The target is a bacterial ABC transporter.

Target sequence: MISIRSVSKTFTSPSGEDLRVLQEVSLEIPAGASVAIQGPSGSGKSTLLGLMAGLDQPTAGEVVVNGQSITGLGELALSRFRAQNLGFVFQAYHLLPHFSALQNVMIAAEIAGLAGAGAKALEALARVGLQERAEHLPAQLSGGECQRVALARAIVARPPILLCDEPTGSLDPRNADRVFDLLLELQRDLGATLVLVTHDAHLAGRMGLHITLERGRIVAGAA

Starting minibinder: MSPKKRRWHKKLVELYFELMDLMYNLDKYQKIPSPNAEEKIKEILERMDEVSKEALEYFKLLAQ

Predicted complex (target, then binder):
Amino acid sequence: MISIRSVSKTFTSPSGEDLRVLQEVSLEIPAGASVAIQGPSGSGKSTLLGLMAGLDQPTAGEVVVNGQSITGLGELALSRFRAQNLGFVFQAYHLLPHFSALQNVMIAAEIAGLAGAGAKALEALARVGLQERAEHLPAQLSGGECQRVALARAIVARPPILLCDEPTGSLDPRNADRVFDLLLELQRDLGATLVLVTHDAHLAGRMGLHITLERGRIVAGAA
Amino acid sequence: MSPKKRRWHKKLVELYFELMDLMYNLDKYQKIPSPNAEEKIKEILERMDEVSKEALEYFKLLAQ
């Protein structure tokens, strides 16, 4: 269960202006649900996702995950929260360039405190079809392969929540379809709550719940 | 886990979550217009490179 309670977010720009990126957003996401968050560029989608991840703090309101408020938690508590609860998939992959594919997945398993991190990471790579490329660096991988490593990294600790920010947005259409199918398989196998930020109506149509953000406000969708 | 390995693990955790914060902010500056976005992106990329290299060192120590 992810509960967003009257959340607002304001950034002070370098020029000193306040930018109201989110304005009193309220949203309830049931455990195990798949949710698409849609909207134009600049609507606040990625900011909302970052607040759910505890990577940023709201200016006002509260974020509650599984009955625990993460608003106002200290750095250590937030780190534990993320390690135990979240897999995050970035559009830009964000693989560590000096880590092999296997090491990129292993570090997430190590962070989560899993026993046998190497074996679990190799198993996660096998699930995304990359066991034969385990020792390759990100520079030696295609964009589709990089995103599959990122998926393996996101799921290796079997998190209850998957947060995905345009996970196929940097991929050609054929790879995008393959990666998205894989994401849905992984989500189903985990029973995880999936929150997808996307501008692609076709991908959004495959989610169970839909919301639309415009100018920092929910303008359509069931919470 | 030995006290030495616990210390290395704690450091690795700290570095990894600094990387996540940097990744999130990198994406933010790339999507939201800013007068100094290019300079901020350069700073973030440089810091990410530094932190990832240090993280690799601790990761290797834990794998021994």

All structures and changes in binding described here are computed, not measured.

## Design 1

The Y16F+M23N+D27Q variant is predicted to associate far less readily than the reference (the best design so far, initially the starting minibinder). On the binder's first helix, F16 still lies against target I107 and I111 and adds R153. Binder N23 hydrogen-bonds to target H94 but gives up methionine's contact with F90, while binder Q27 bonds to target D165 instead of H94. Lost nonpolar contact may outweigh the new bonds.

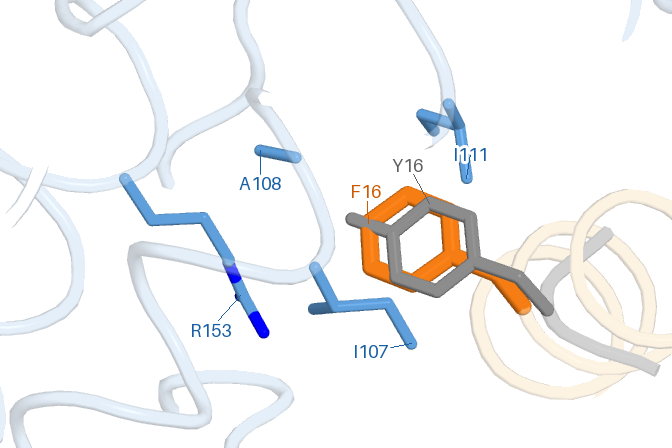
Y16F near target I107, I111 and R153, with the old side chain gray, the new one orange and target residues blue. Here and below, any dashes link polar atoms that lie close in one sampled model; a bond that most other predictions lack is treated as absent in the text.

## Design 2

In the presence of F17H+A55Y+F59I, predicted binding appears greatly diminished. Binder F17 rests against target S79, R82, A83 and I111, whereas histidine retains only S79. On the binder's second helix, Y55 gains target F99 and I107, but isoleucine at 59 abandons the patch of target F99, Q103, M106 and I107. The tyrosine apparently cannot replace the lost phenyl rings.

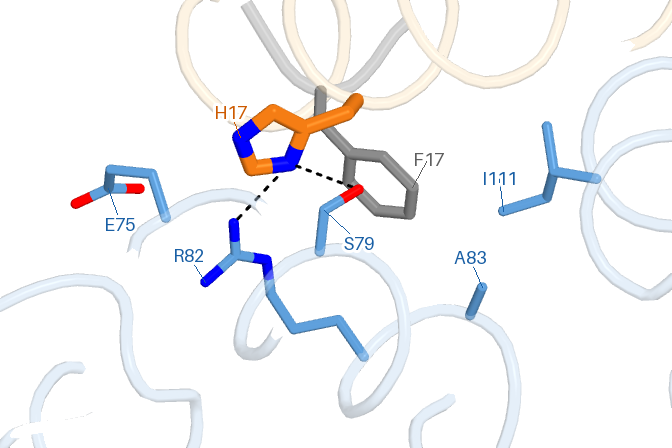
F17H beside target S79, R82, A83 and I111.

## Design 3

For M23G+Y24E+K31Y, the computed verdict is strongly detrimental. No reliable bound arrangement emerges, so the new contacts are unknown. In the reference, the replaced side chains meet target F90 and H94, G50 and L55, and S46, respectively. Glycine may both empty a nonpolar contact and loosen the helix.

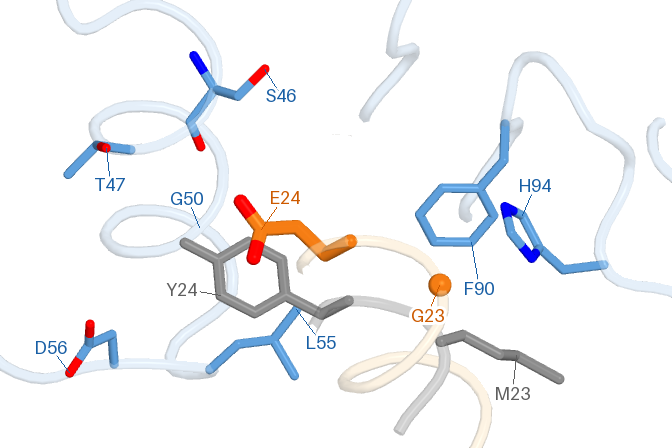
Y24E and M23G with target G50, L55, F90 and H94.

## Design 4

The D27G+N36Y+L56I variant is expected to associate much less readily than the reference. Glycine removes the hydrogen bond from binder D27 to target H94. Y36, in the binder's loop, reaches target P14, and binder I56 preserves the contact with target F99. The contacts hardly explain so large a loss; poorer helix formation by glycine and isoleucine may contribute.

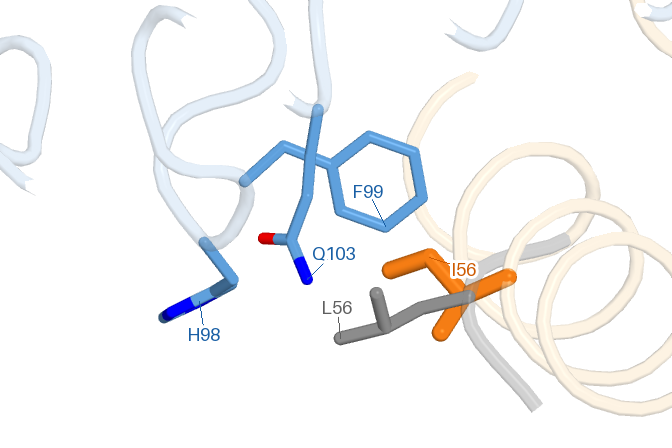
L56I near target H98, F99 and Q103.

## Design 5

With L19P+Y24R+F59R, modelled binding appears sharply diminished. Binder R24 and R59 form salt bridges to target D56 and E110, but sacrifice aromatic contacts with target L55, Q103, M106 and I107. Binder P19 loses target L96. Lacking a backbone amide hydrogen, proline probably also disturbs the first helix.

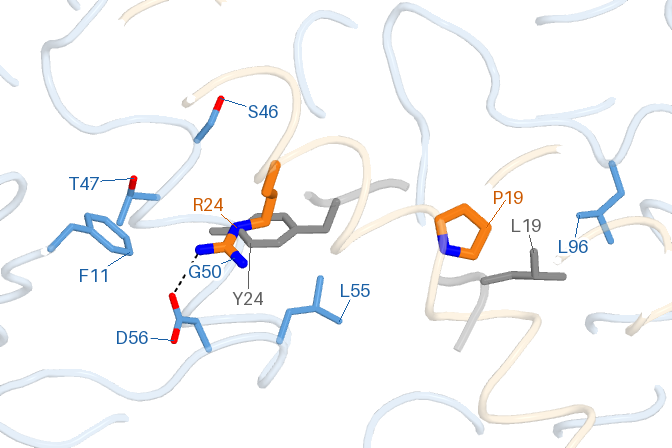
Y24R and L19P with target G50, L55, D56 and L96.

## Design 6

The predicted verdict on L12I+Y24T+F59V is severely detrimental. The binder cannot be placed with confidence, leaving only the old contacts to consider: binder L12 with target I107 and I111, binder Y24 with target G50 and L55, and binder F59 with the patch around target F99. All the replacements are β-branched, which may shorten their reach and weaken the helices.

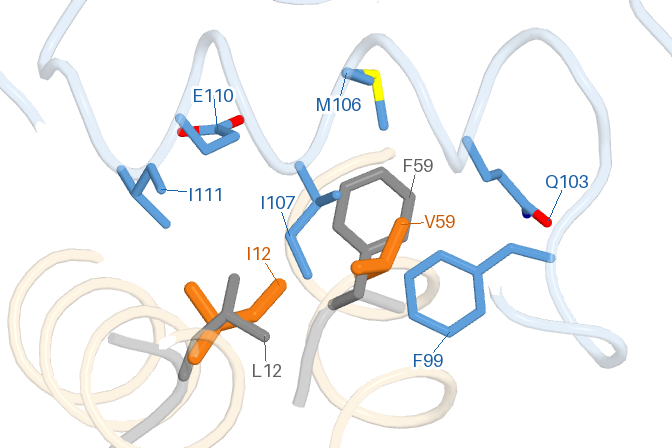
F59V and L12I near target F99, M106, I107 and I111.

## Design 7

The L26I+K28L+K31I variant is predicted to associate far less readily than the reference. Binder L28 settles against target F11, but binder I26 only grazes target H94, and isoleucine at 31 cannot reproduce lysine's hydrogen bond to target S46. This end of the first helix may need some polar character.

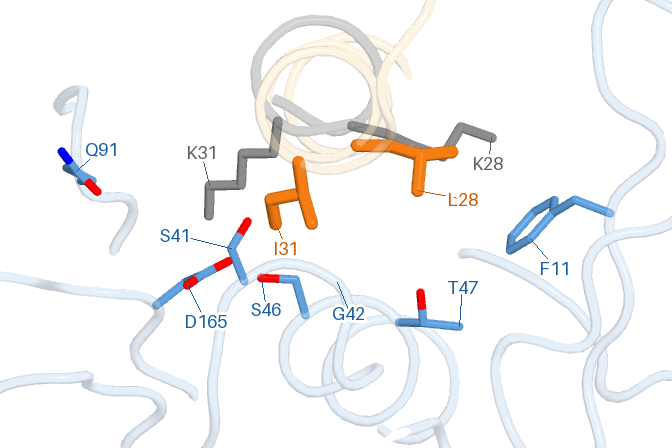
K31I and K28L beside target F11, G42 and S46.

## Design 8

In the presence of H9S+M48R+S52D, computed binding appears diminished. Binder S9 loses histidine's hydrogen bond to the backbone of target E110, plausibly because it is too short. Binder D52 meets target P97 and bonds to H98, but binder D49 loses its own bond to that histidine. Binder position 48 stays at the margin of target H94.

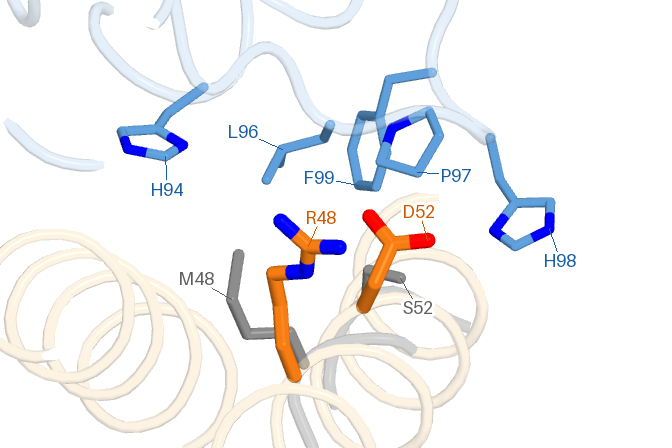
S52D and M48R near target H94, P97 and H98.

## Design 9

For Y16R+F17W+D21R, the modelled verdict is strongly detrimental. Binder R16 loses target I107 and brings a positive charge near target R153, while binder W17 keeps only target R82 from phenylalanine's contacts. A salt bridge from binder R21 to target E75 seems insufficient to offset repulsion and poorer packing.

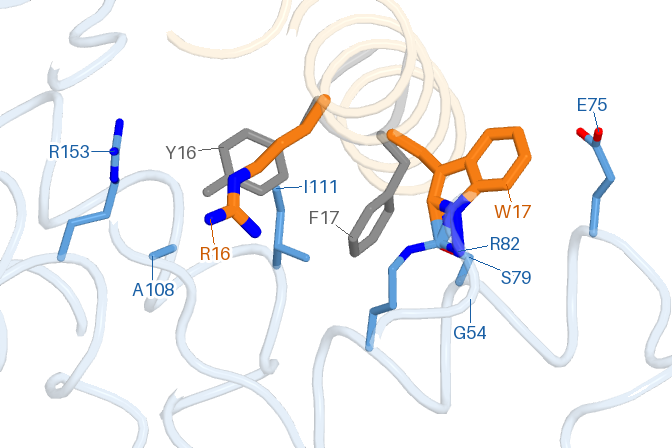
F17W and Y16R with target S79, R82, I111 and R153.

## Design 10

The L12F+K28R+P35N variant is expected to associate much less readily than the reference. Binder F12 retains target I107 and I111, binder R28 gains target F11 and a salt bridge to D56, and binder N35 brushes target P14. The cost may lie elsewhere, since binder D27 and D49 lose their hydrogen bonds to target H94 and H98.

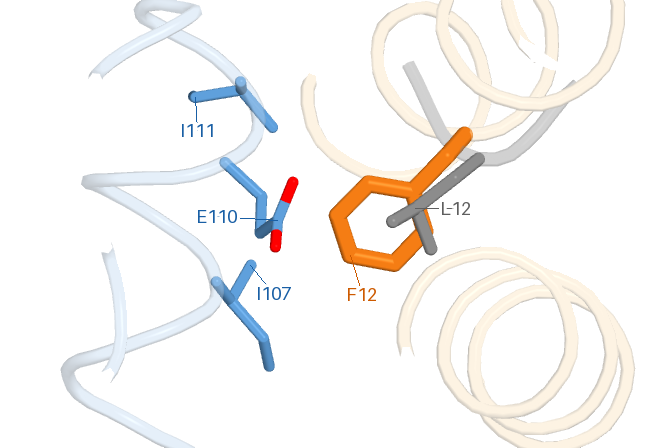
L12F beside target I107, E110 and I111.

## Design 11

With F17M+M23T+A55S, predicted binding appears greatly diminished. Binder M17 holds target S79 but releases R82, A83 and I111. Binder T23 still meets target F90 and H94, and binder S55 now touches target F99, although hydroxyl groups may be poor partners for these phenyl rings. The bond from binder D27 to target H94 also disappears.

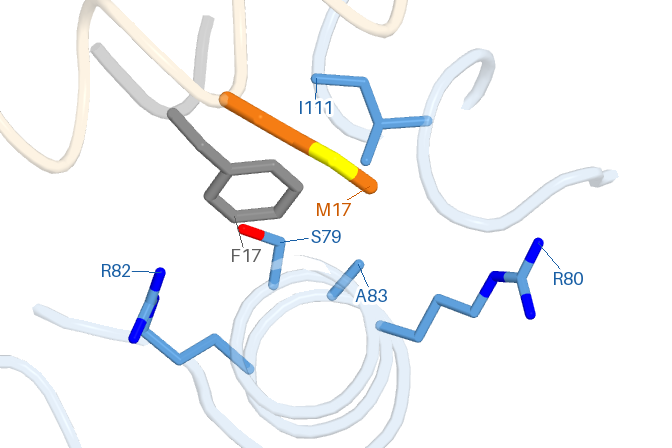
F17M near target S79, R82, A83 and I111.

## Design 12

The computed verdict on L19R+M23I+F59M is strongly beneficial, and this design becomes the reference. Binder R19 keeps target L96 and adds hydrogen bonds to the backbone of target H94 and L95, despite the nearby positive charge of R153. Binder I23 preserves target F90 and H94 with a wholly nonpolar side chain. Binder M59 retains target F99, M106 and I107, exchanging Q103 for E110.

Nearby, binder M20 gains target F90 and binder Y24 bonds to target D56, suggesting a better seated first helix. The bond from binder D27 to target H94 is lost here too, so it appears dispensable. No single mutation can be credited with the gain.

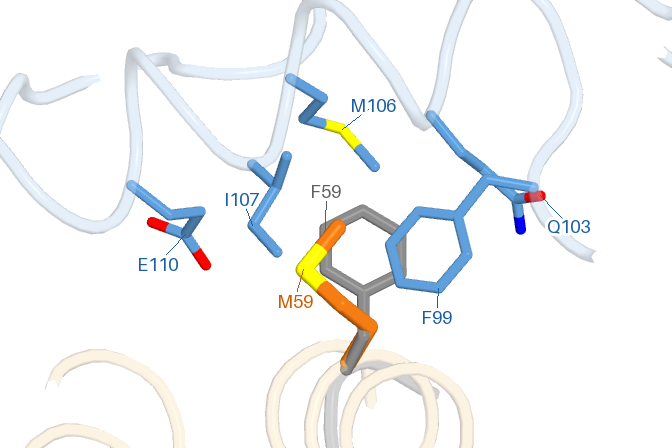
F59M with target F99, Q103, M106, I107 and E110.

## Design 13

The L26K+K53R+M59R variant is predicted to associate less readily than the new reference. Binder K26 and R53 make no lasting contact, whereas their predecessors graze target H94 and lie against target H98, respectively. Binder R59 again pairs with target E110 at the expense of M106 and I107. As in design 5, a salt bridge seems a poor exchange for nonpolar coverage.

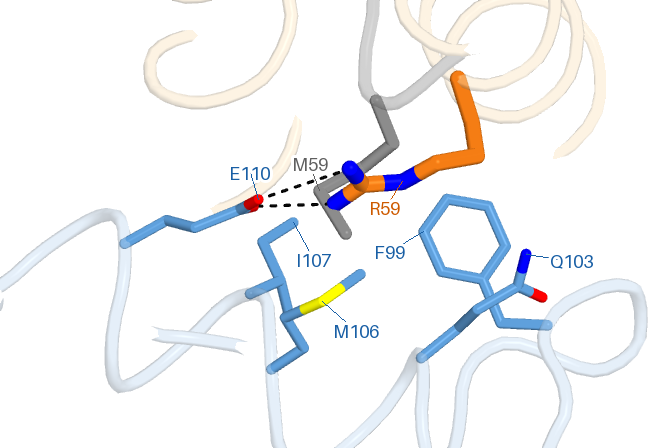
M59R beside target F99, M106, I107 and E110.

## Design 14

In the presence of F17R+R19L+D27W, modelled binding appears enhanced, and this design becomes the reference. Binder D27 sits near the like charge of target D165. Tryptophan instead donates a hydrogen bond to it and spreads across target S46, L49, G50, L55, F88 and F90. Binder L19 gives up arginine's backbone bonds but meets target L96 and F99, while binder R17 only skims target S79 and I111. Burying the indole and relieving repulsion may outweigh these losses, although the whole binder also shifts.

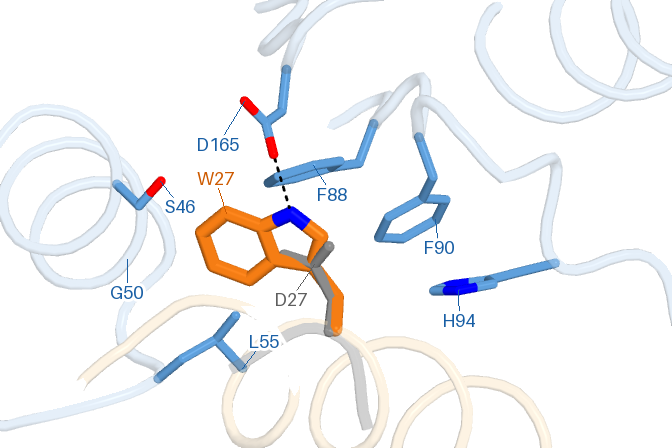
D27W among target S46, L55, F88, F90 and D165, with the old binder laid onto the new pose.

## Design 15

For Y16F+R17H+W27D, the predicted verdict is essentially inconsequential, and the reference stands. Binder F16 keeps target F99, I107 and E110. Binder D27 forfeits most of tryptophan's contacts and again approaches target D165, but bonds to target H94. Binder H17 gains target I111 and a hydrogen bond to R80. These gains may compensate, or tryptophan may matter less than its broad footprint suggests.

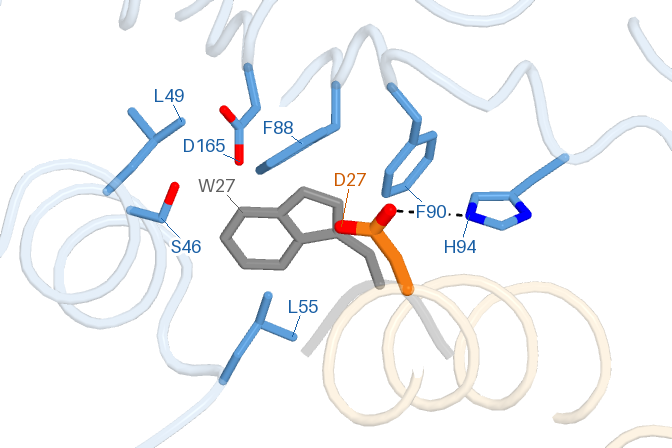
W27D near target F88, F90, H94 and D165.

## What the target favors

The best design overall is design 14, which carries F17R+M23I+D27W+F59M relative to the start. It is predicted to bind far better than the starting minibinder, with a confidently modelled interface.

Final sequence: MSPKKRRWHKKLVELYRELMDLIYNLWKYQKIPSPNAEEKIKEILERMDEVSKEALEYMKLLAQ

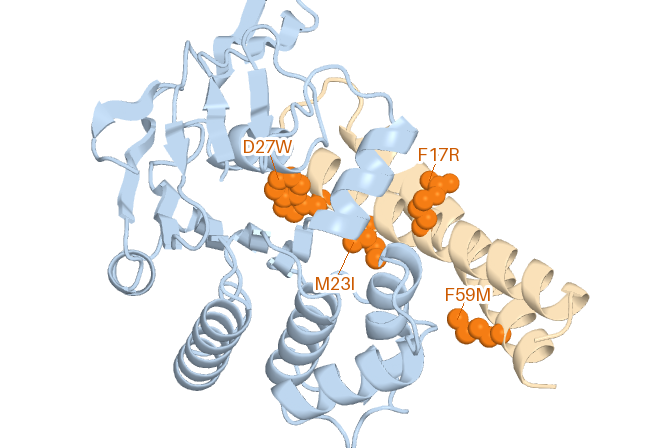
The final complex, with the target pale blue, the binder pale orange and side chains that differ from the start as orange spheres.

The predictions favor a nonpolar face along the binder's first helix. It presents an aromatic ring at 16 to target F99 and I107, leucine at 19 to target L96 and F99, methionine at 20 to target I107 and I111, isoleucine at 23 to target F90, H94 and L96, and tyrosine at 24 to target L55, F88 and F90. From the second helix, binder L56 and M59 also cover target F99. Binder I23 and M59 occur in all the leading designs, though their effects are never separated.

Other binder positions allow alternatives. Arginine can serve at 19, and phenylalanine is not required at 17. Tryptophan at 27 suits both the target's nonpolar strand residues and its D165, yet aspartate does about as well alongside binder F16 and H17. Polar contacts surround the core, linking binder H9, D21, K31 and D49 to target E110, R82, D165 and H98, respectively.

Because mutations always come in groups, the cautions remain inferences. The predictions disfavor proline or glycine within the first helix, arginine at binder position 16, small polar residues at 23, loss of the ring at 24, and charged or β-branched residues at 59. Designs that gain a salt bridge while surrendering nonpolar contact tend to fare worse.